A minibinder against a Lactobacillus reductase, change by change

The target is a reductase from Lactobacillus, with this sequence: MLVPYKKDYEKVAMGLLSYLPDFKNLQNLKEEMQLYAEDPANHLYLYRDEDQNIVGLAGCETGAGCLVLRYLSLAPGFRDDEHFSEIMRELAQEAGKQKVMTVPEYTYLMKYLNNDE

We start from this 64-residue minibinder: DKEQEEITKFLKSIFDRIQAKRVSEFISEGGHSGKETEEFMQMLENNVKAFVKWLKFQLDFYFN

Predicted starting complex, target first:
């Protein structure tokens, strides 16, 4: 289940982002966290498992009527069709009337969106 | 049309920021061989080609 990021989870969010190649550099990681704190177009969501553990996150940017998935990080064991489907469906709910899109490396996730419009 | 043009500009701005970050990190690491630099430049070119295909896919998904 996706939930909005809260500052109380900053340590966990930084840990999950550090799985991504772009955030092996600590300065890049700090800049990304500042972006979610300071830029109203950038939204961070946390992904909880059935036990309410935070096991992933989704970093998104809104603009031009779109919600664009920029970063997706999942703990090992949660990188499968079931979890991808839940995340993309819930991102579509968060997007409302906005079109959900991805950056190129996440194009394979578009198949989990139901869009017959 | 205007909607697709605005979406294109927005998606391009995101792509350009990602590429710029990667260039900045490559430069700041330093010490690269000529071969490593050539491979990095080829990667950037491949990413531009992938962006064009990806942009078409995103627009087609919603507008076709």
């Amino acid at each position: 289940m996706l939930v909005p990021y809260k500052k109380d989870y900053e340590k966990v969010a930084m840990g999950l982002l550090s799985y991504l190649p772009d955030f092996k550099n600590l300065q890049n990681l700090k800049e990304e966290m500042q972006l979610y704190a300071e830029d109203p177009a950038n939204h961070l969501y946390l992904y909880r498992d059935e036990d309410q553990n935070i096991v992933g996150l989704a970093g998104c940017e809104t603009g031009a009527g779109c919600l664009v998935l920029r970063y997706l990080s999942l703990a090992p064991g949660f990188r499968d069709d079931e979890h991808f489907s839940e995340i993309m469906r819930e991102l579509a709910q968060e997007a409302g009337k906005q079109k959900v899109m991805t950056v190129p490396e996440y194009t394979y996730l578009m198949k989990y969106l139901n869009n017959d419009e | 049309d205007k909607e697709q043009e605005e979406i294109t500009k927005f998606l391009k701005s995101i792509f350009d920021r990602i590429q710029a970050k990667r260039v900045s990190e490559f430069i700041s690491e330093g010490g690269h061989s000529g071969k490593e630099t050539e491979e990095f430049m080829q990667m950037l070119e491949n990413n531009v080609k992938a962006f064009v295909k990806w942009l078409k896919f995103q627009l087609d998904f919603y507008f076709n």

The binder lays two helices across the site. Its first helix crosses target strands carrying Glu61, Gly63, Val68 and Met101, and reaches a polar region around target Asn28. Its second helix follows the target from Lys99 to Leu113, where exposed backbone lies among nonpolar side chains. Nothing here is measured in the laboratory: all structures and binding effects are computed.

The first design, p.Phe10Glu/p.Gln58Asp, is predicted to diminish binding relative to the start. Binder Phe10, in the first helix, lies across target residues 61 to 64, Cys66 and Val68. Glutamate covers only target Gly63 and Ala64, and brings its negative charge near target Glu61. In the second helix, Asp58 keeps the glutamine's contacts. Lost packing and repulsion are plausible causes, though the two changes are not separated. The start remains the running best.

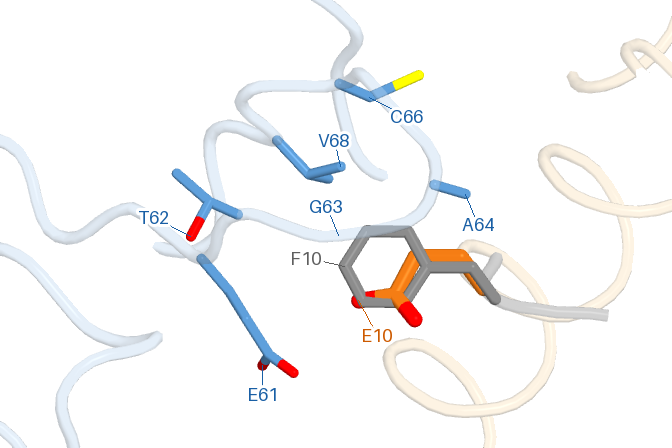
Binder p.Phe10Glu beside target Glu61, Gly63, Ala64 and Val68, with the old side chain gray, the new one orange and target residues blue. Here and below, any dashes link polar atoms that lie close in one sampled model; the text follows the consensus of the predictions, so the two can differ.

With p.Lys21Arg/p.Glu25Asn, the modelled interaction gets stronger. Binder Lys21 rests against target Asn28; arginine keeps that contact, reaches target Phe23 and forms a salt bridge with target Glu32. Binder Asn25 hydrogen-bonds to target Asn28, as the glutamate does. This acidic region probably suits both a far-reaching positive group and the removal of a negative one. Both changes enter the running best.

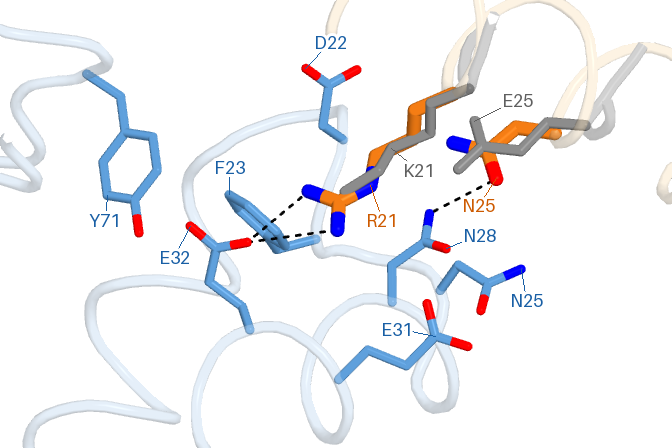
Binder p.Lys21Arg/p.Glu25Asn with target Phe23, Asn28, Glu31 and Glu32.

Next, p.Phe10Asn/p.Phe63Leu is predicted to be deleterious. Binder Asn10 gains a hydrogen bond to the backbone of target Gly63 but gives up the ring's contacts with target Glu61, Thr62 and Val68. Binder Leu63 loses the phenylalanine's hold on target Lys99. The new bond apparently cannot repay the lost packing, and neither change is kept.

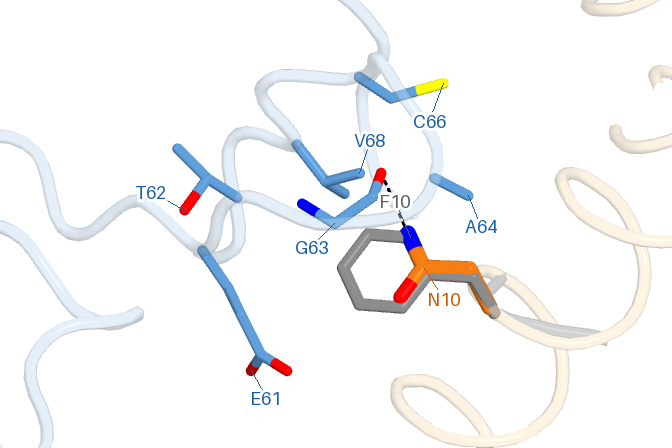
Binder p.Phe10Asn with target Glu61, Thr62, Gly63 and Val68.

In the second helix, p.Trp54Ile/p.Phe57Trp is predicted to boost binding. Binder Trp54 covers target residues 102 to 104 and Thr107, with hydrogen bonds to both threonines. Isoleucine touches only target Pro104 and Thr107, while binder Trp57 meets target Thr107 and Met110 as phenylalanine does. Nearby, binder Gln58 gains a hydrogen bond to target Thr107. Less bulk at 54 may let the helix settle better, although either change could be responsible. This becomes the running best.

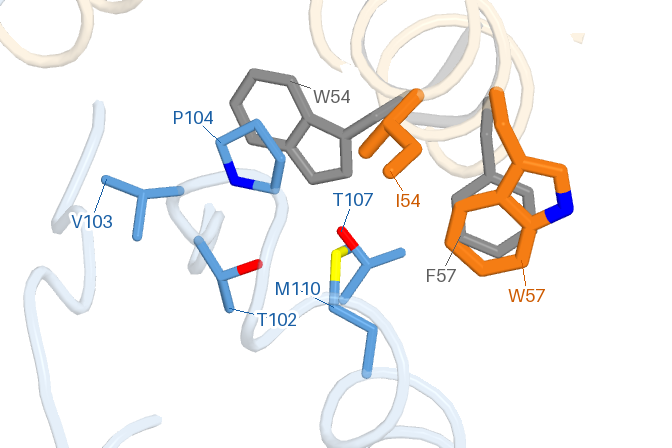
Binder p.Trp54Ile/p.Phe57Trp with target Thr102, Pro104, Thr107 and Met110.

The pair p.Glu6Asp/p.Phe10Ile is predicted to be neutral. Either acid at binder position 6 only grazes target Ala64. Binder Ile10 retains just target Gly63 and Ala64 from the ring's footprint, which suggests that full coverage is dispensable. The running best stands.

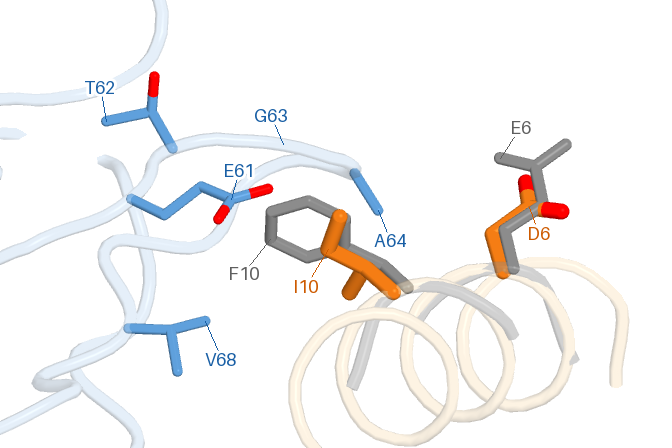
Binder p.Glu6Asp/p.Phe10Ile with target Glu61, Gly63, Ala64 and Val68.

For p.Trp57Phe/p.Tyr62Asp, the modelled interaction gets much weaker. Binder Tyr62, near the end of the second helix, lies against target Lys99, Val100 and Met110 and hydrogen-bonds to the Val100 backbone. Aspartate keeps none of this. Binder Phe57 lacks the tryptophan's contact with target Met110, and binder Glu3 loses its salt bridge to target Lys99. A short acid in place of the ring seems the likelier cause, and the design is dropped.

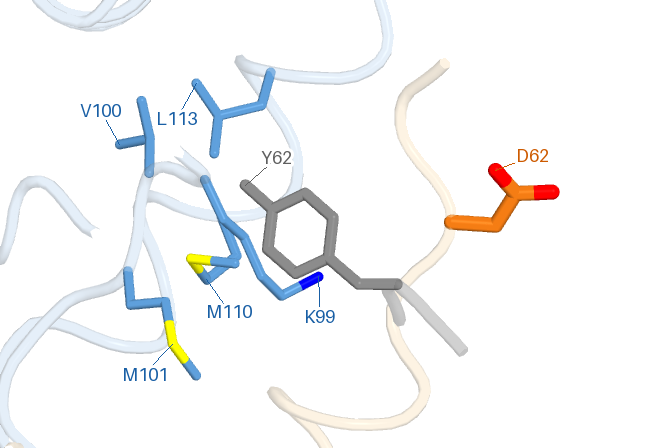
Binder p.Tyr62Asp with target Lys99, Val100, Met101 and Met110.

The design p.Phe10Ala/p.Gln58Ala is predicted to diminish binding sharply. Binder Ala10 hardly reaches target Gly63 and Ala64. Binder Ala58 still touches target Met101, but loses Met110 and the glutamine's hydrogen bonds to target Thr102 and Thr107. Methyl groups are probably too small to bridge these gaps, though we cannot divide the cost between them. Neither is carried forward.

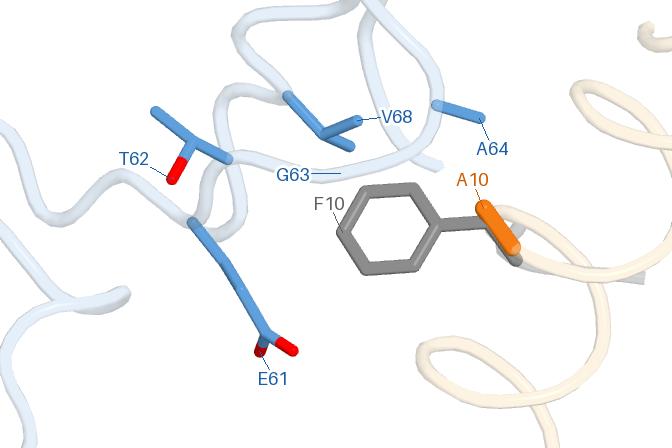
Binder p.Phe10Ala with target Glu61, Gly63, Ala64 and Val68.

With p.Arg17Lys/p.Phe61Asp, the modelled interaction stays about the same. Binder Lys17 preserves the arginine's salt bridge to target Glu61. Binder Asp61 abandons the ring's contacts with target Met110, Leu113 and Asn114, and the contacts do not explain why that costs so little. We keep the running best.

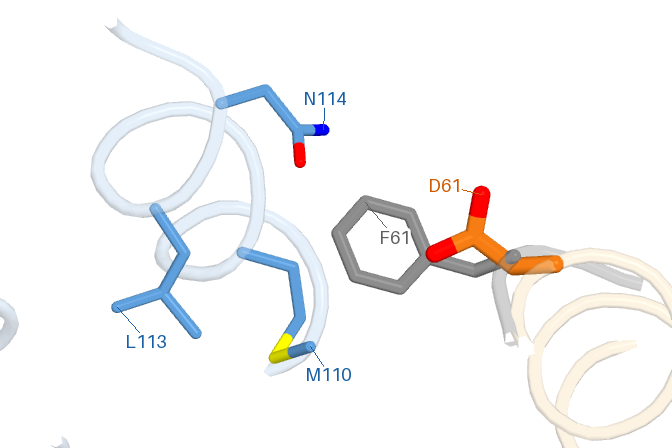
Binder p.Phe61Asp with target Met110, Leu113 and Asn114.

Now take p.Ile54Ser/p.Trp57Phe, which is predicted to be beneficial. Binder Ser54 touches target Pro104 and Thr107 as isoleucine does, and adds a hydrogen bond to Thr107. Binder position 57 returns to phenylalanine, still against target Thr107 and Met110. This is the new running best. It differs from the second design only in having serine for tryptophan at 54, so that replacement accounts for the predicted gain between them. A small hydroxyl-bearing side chain plausibly pairs with the threonine without crowding it.

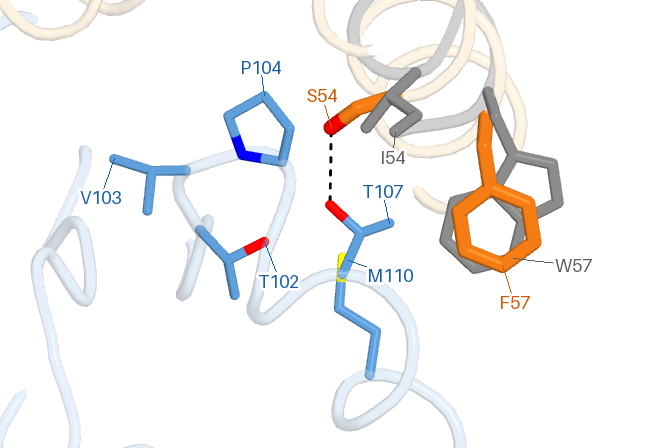
Binder p.Ile54Ser/p.Trp57Phe with target Pro104, Thr107 and Met110.

The prediction for p.Phe10Thr/p.Leu11Ile is neutral. Of the ring's partners, binder Thr10 keeps only target Gly63, while binder Ile11 keeps target Met101 and loses Val68. Threonine shares isoleucine's branched shape, which may matter at position 10, but the contacts leave this tolerance unexplained. The running best is unchanged.

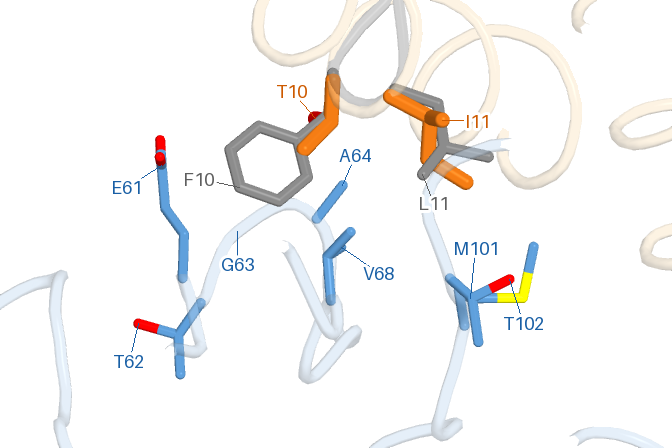
Binder p.Phe10Thr/p.Leu11Ile with target Gly63, Val68 and Met101.

Introducing p.Ile27Lys/p.Asn46Asp leaves predicted binding about where it is. These binder positions, one in each helix, have no lasting contact with the target before or after, so the new charges presumably find no partner there. Neither is retained.

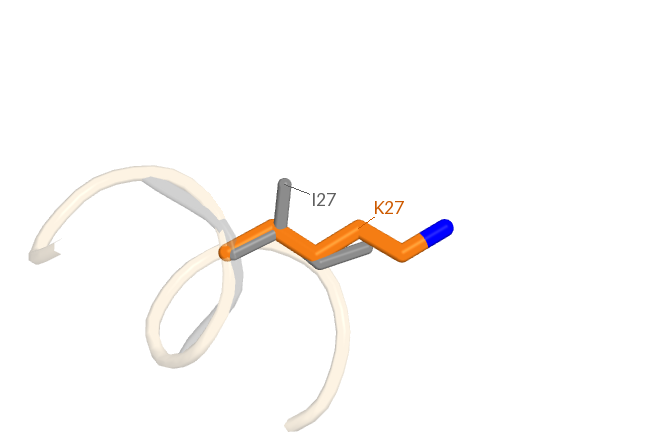
Binder p.Ile27Lys, with no target residue near enough to draw.

Next comes p.Glu3Ala/p.Tyr62Phe, predicted to be neutral. Binder Ala3 cannot make the glutamate's salt bridge to target Lys99. Binder Phe62 loses the hydrogen bond to the backbone of target Val100, yet still lies against target residues 99 to 101 and Met110. Set beside the aspartate variant, this suggests that the ring matters more than its hydroxyl. The running best stays.

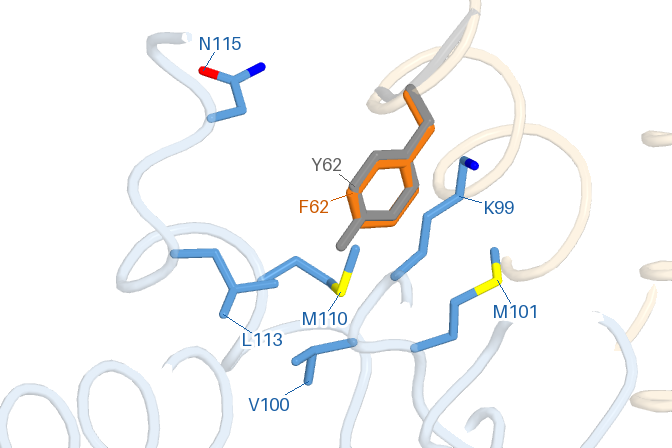
Binder p.Tyr62Phe with target Lys99, Val100, Met101 and Met110.

Under p.Phe10Ile/p.Tyr62His, the modelled interaction holds roughly steady. Binder Ile10 again narrows the footprint to target Gly63 and Ala64. Binder His62 keeps the tyrosine's backbone hydrogen bond and its packing against target Lys99, Met101 and Met110, so a smaller, more polar ring appears to serve. The design is not adopted.

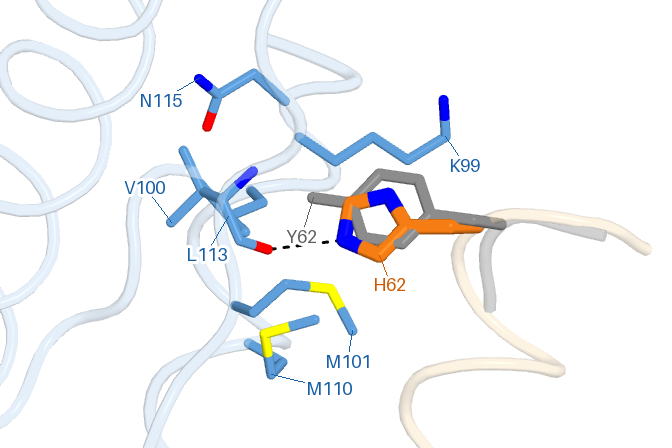
Binder p.Tyr62His with target Lys99, Val100, Met101 and Met110.

The changes p.Lys12Gln/p.Ile27Leu are predicted to have little effect. Both sit in the binder's first helix, and neither the old nor the new side chains engage the target consistently. We continue from the same running best.

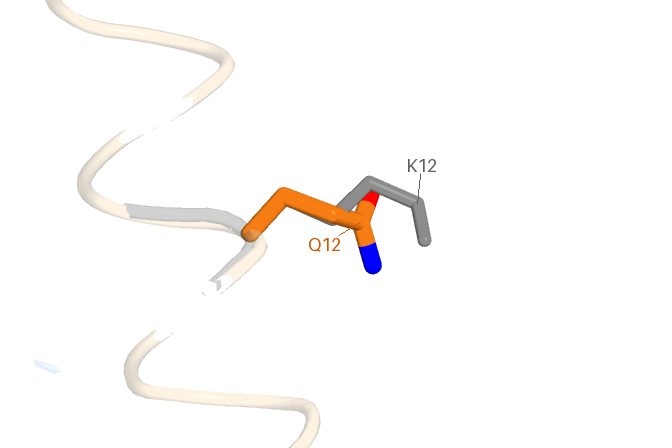
Binder p.Lys12Gln, with no target residue within drawing distance.

For p.Ile7Met/p.Asn25Gln, the predicted effect is neutral. Binder Ile7 touches target Cys66, and the longer methionine also reaches target Lys99 and Met101. Binder Gln25 keeps the hydrogen bond to target Asn28 and touches the target's own Asn25. However, binder Leu11 and Tyr62 both lose target Met101, so packing may simply be redistributed. Neither change is kept.

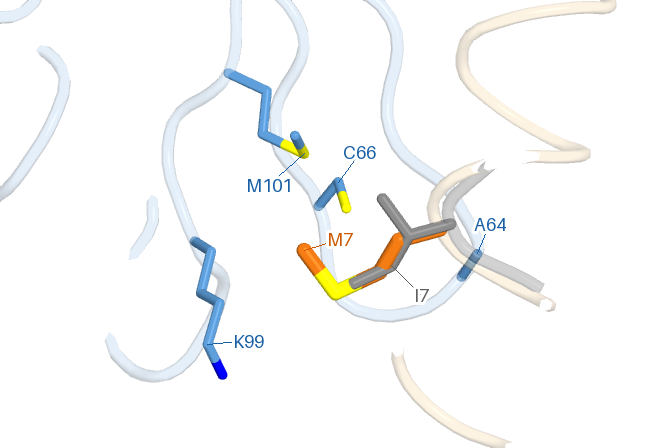
Binder p.Ile7Met with target Cys66, Lys99 and Met101.

The design p.Leu11Tyr/p.Arg17Val is predicted to bind about as well as the running best, which it does not replace. Binder Tyr11 keeps the leucine's contacts with target Val68 and Met101, extends over target residues 102 to 104 and hydrogen-bonds to the Thr102 backbone. Meanwhile binder Val17 loses the salt bridge to target Glu61, binder Arg21 loses one to target Glu31 and nears the positive target Arg70, and binder Phe15 and Phe51 leave target Pro104. Gains and losses may cancel.

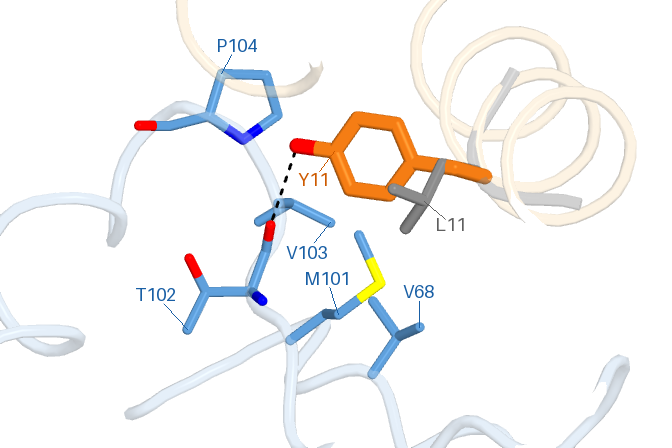
Binder p.Leu11Tyr with target Val68, Met101, Thr102 and Pro104.

With p.Asp1Ser/p.Asn46Asp, the modelled interaction is essentially unchanged. The binder's first residue, in a loop, and its position 46 make no stable target contact in either form, and the running best stands.

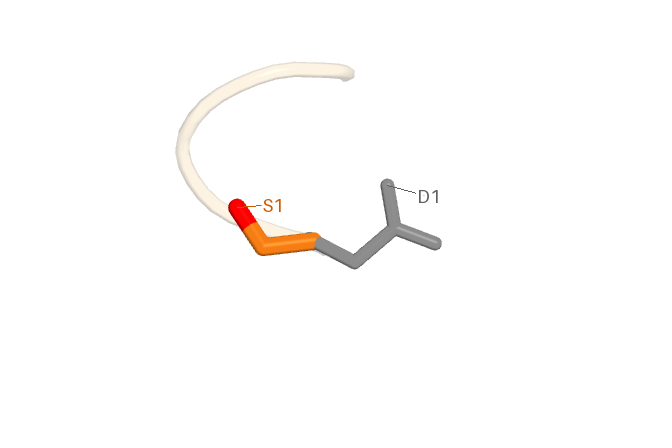
Binder p.Asp1Ser, with no target residue close enough to show.

The best design overall is the ninth, predicted to bind far better than the start. Its net changes are p.Lys21Arg/p.Glu25Asn/p.Trp54Ser, and its sequence is: DKEQEEITKFLKSIFDRIQARRVSNFISEGGHSGKETEEFMQMLENNVKAFVKSLKFQLDFYFN

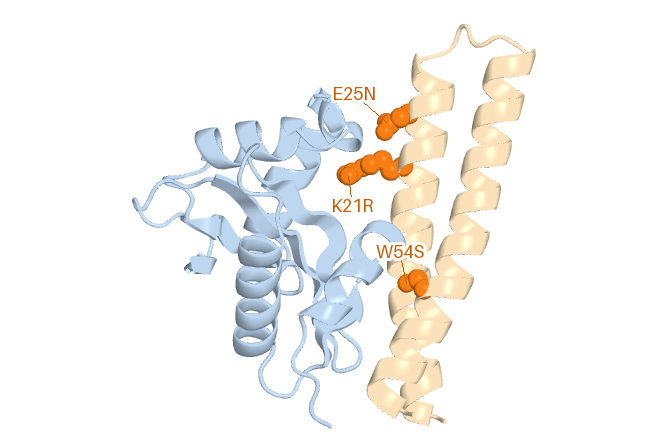
The whole final complex, with the target pale blue, the binder pale orange and side chains that differ from the start as orange spheres.

So what does this target want from a binder? Facing the target's acidic region around Glu31 and Glu32, the predictions favor arginine at binder position 21 together with a neutral amide at 25. On the second helix they favor serine over tryptophan at 54, beside target Thr107, and a ring at 62, whether tyrosine, phenylalanine or histidine. They also support keeping binder Gln58, which bonds to the target backbone, and binder Phe10 over the target's strands, although isoleucine and threonine are tolerated there.

The predictions disfavor designs with aspartate at binder position 62, or with glutamate, asparagine or alanine at 10. Each of those comes with a second change, at 57, 58 or 63, which may share the blame. The salt bridges from binder Glu3 and Arg17 and the ring of binder Phe61 appear more negotiable, and changes away from the interface bring no predicted gain.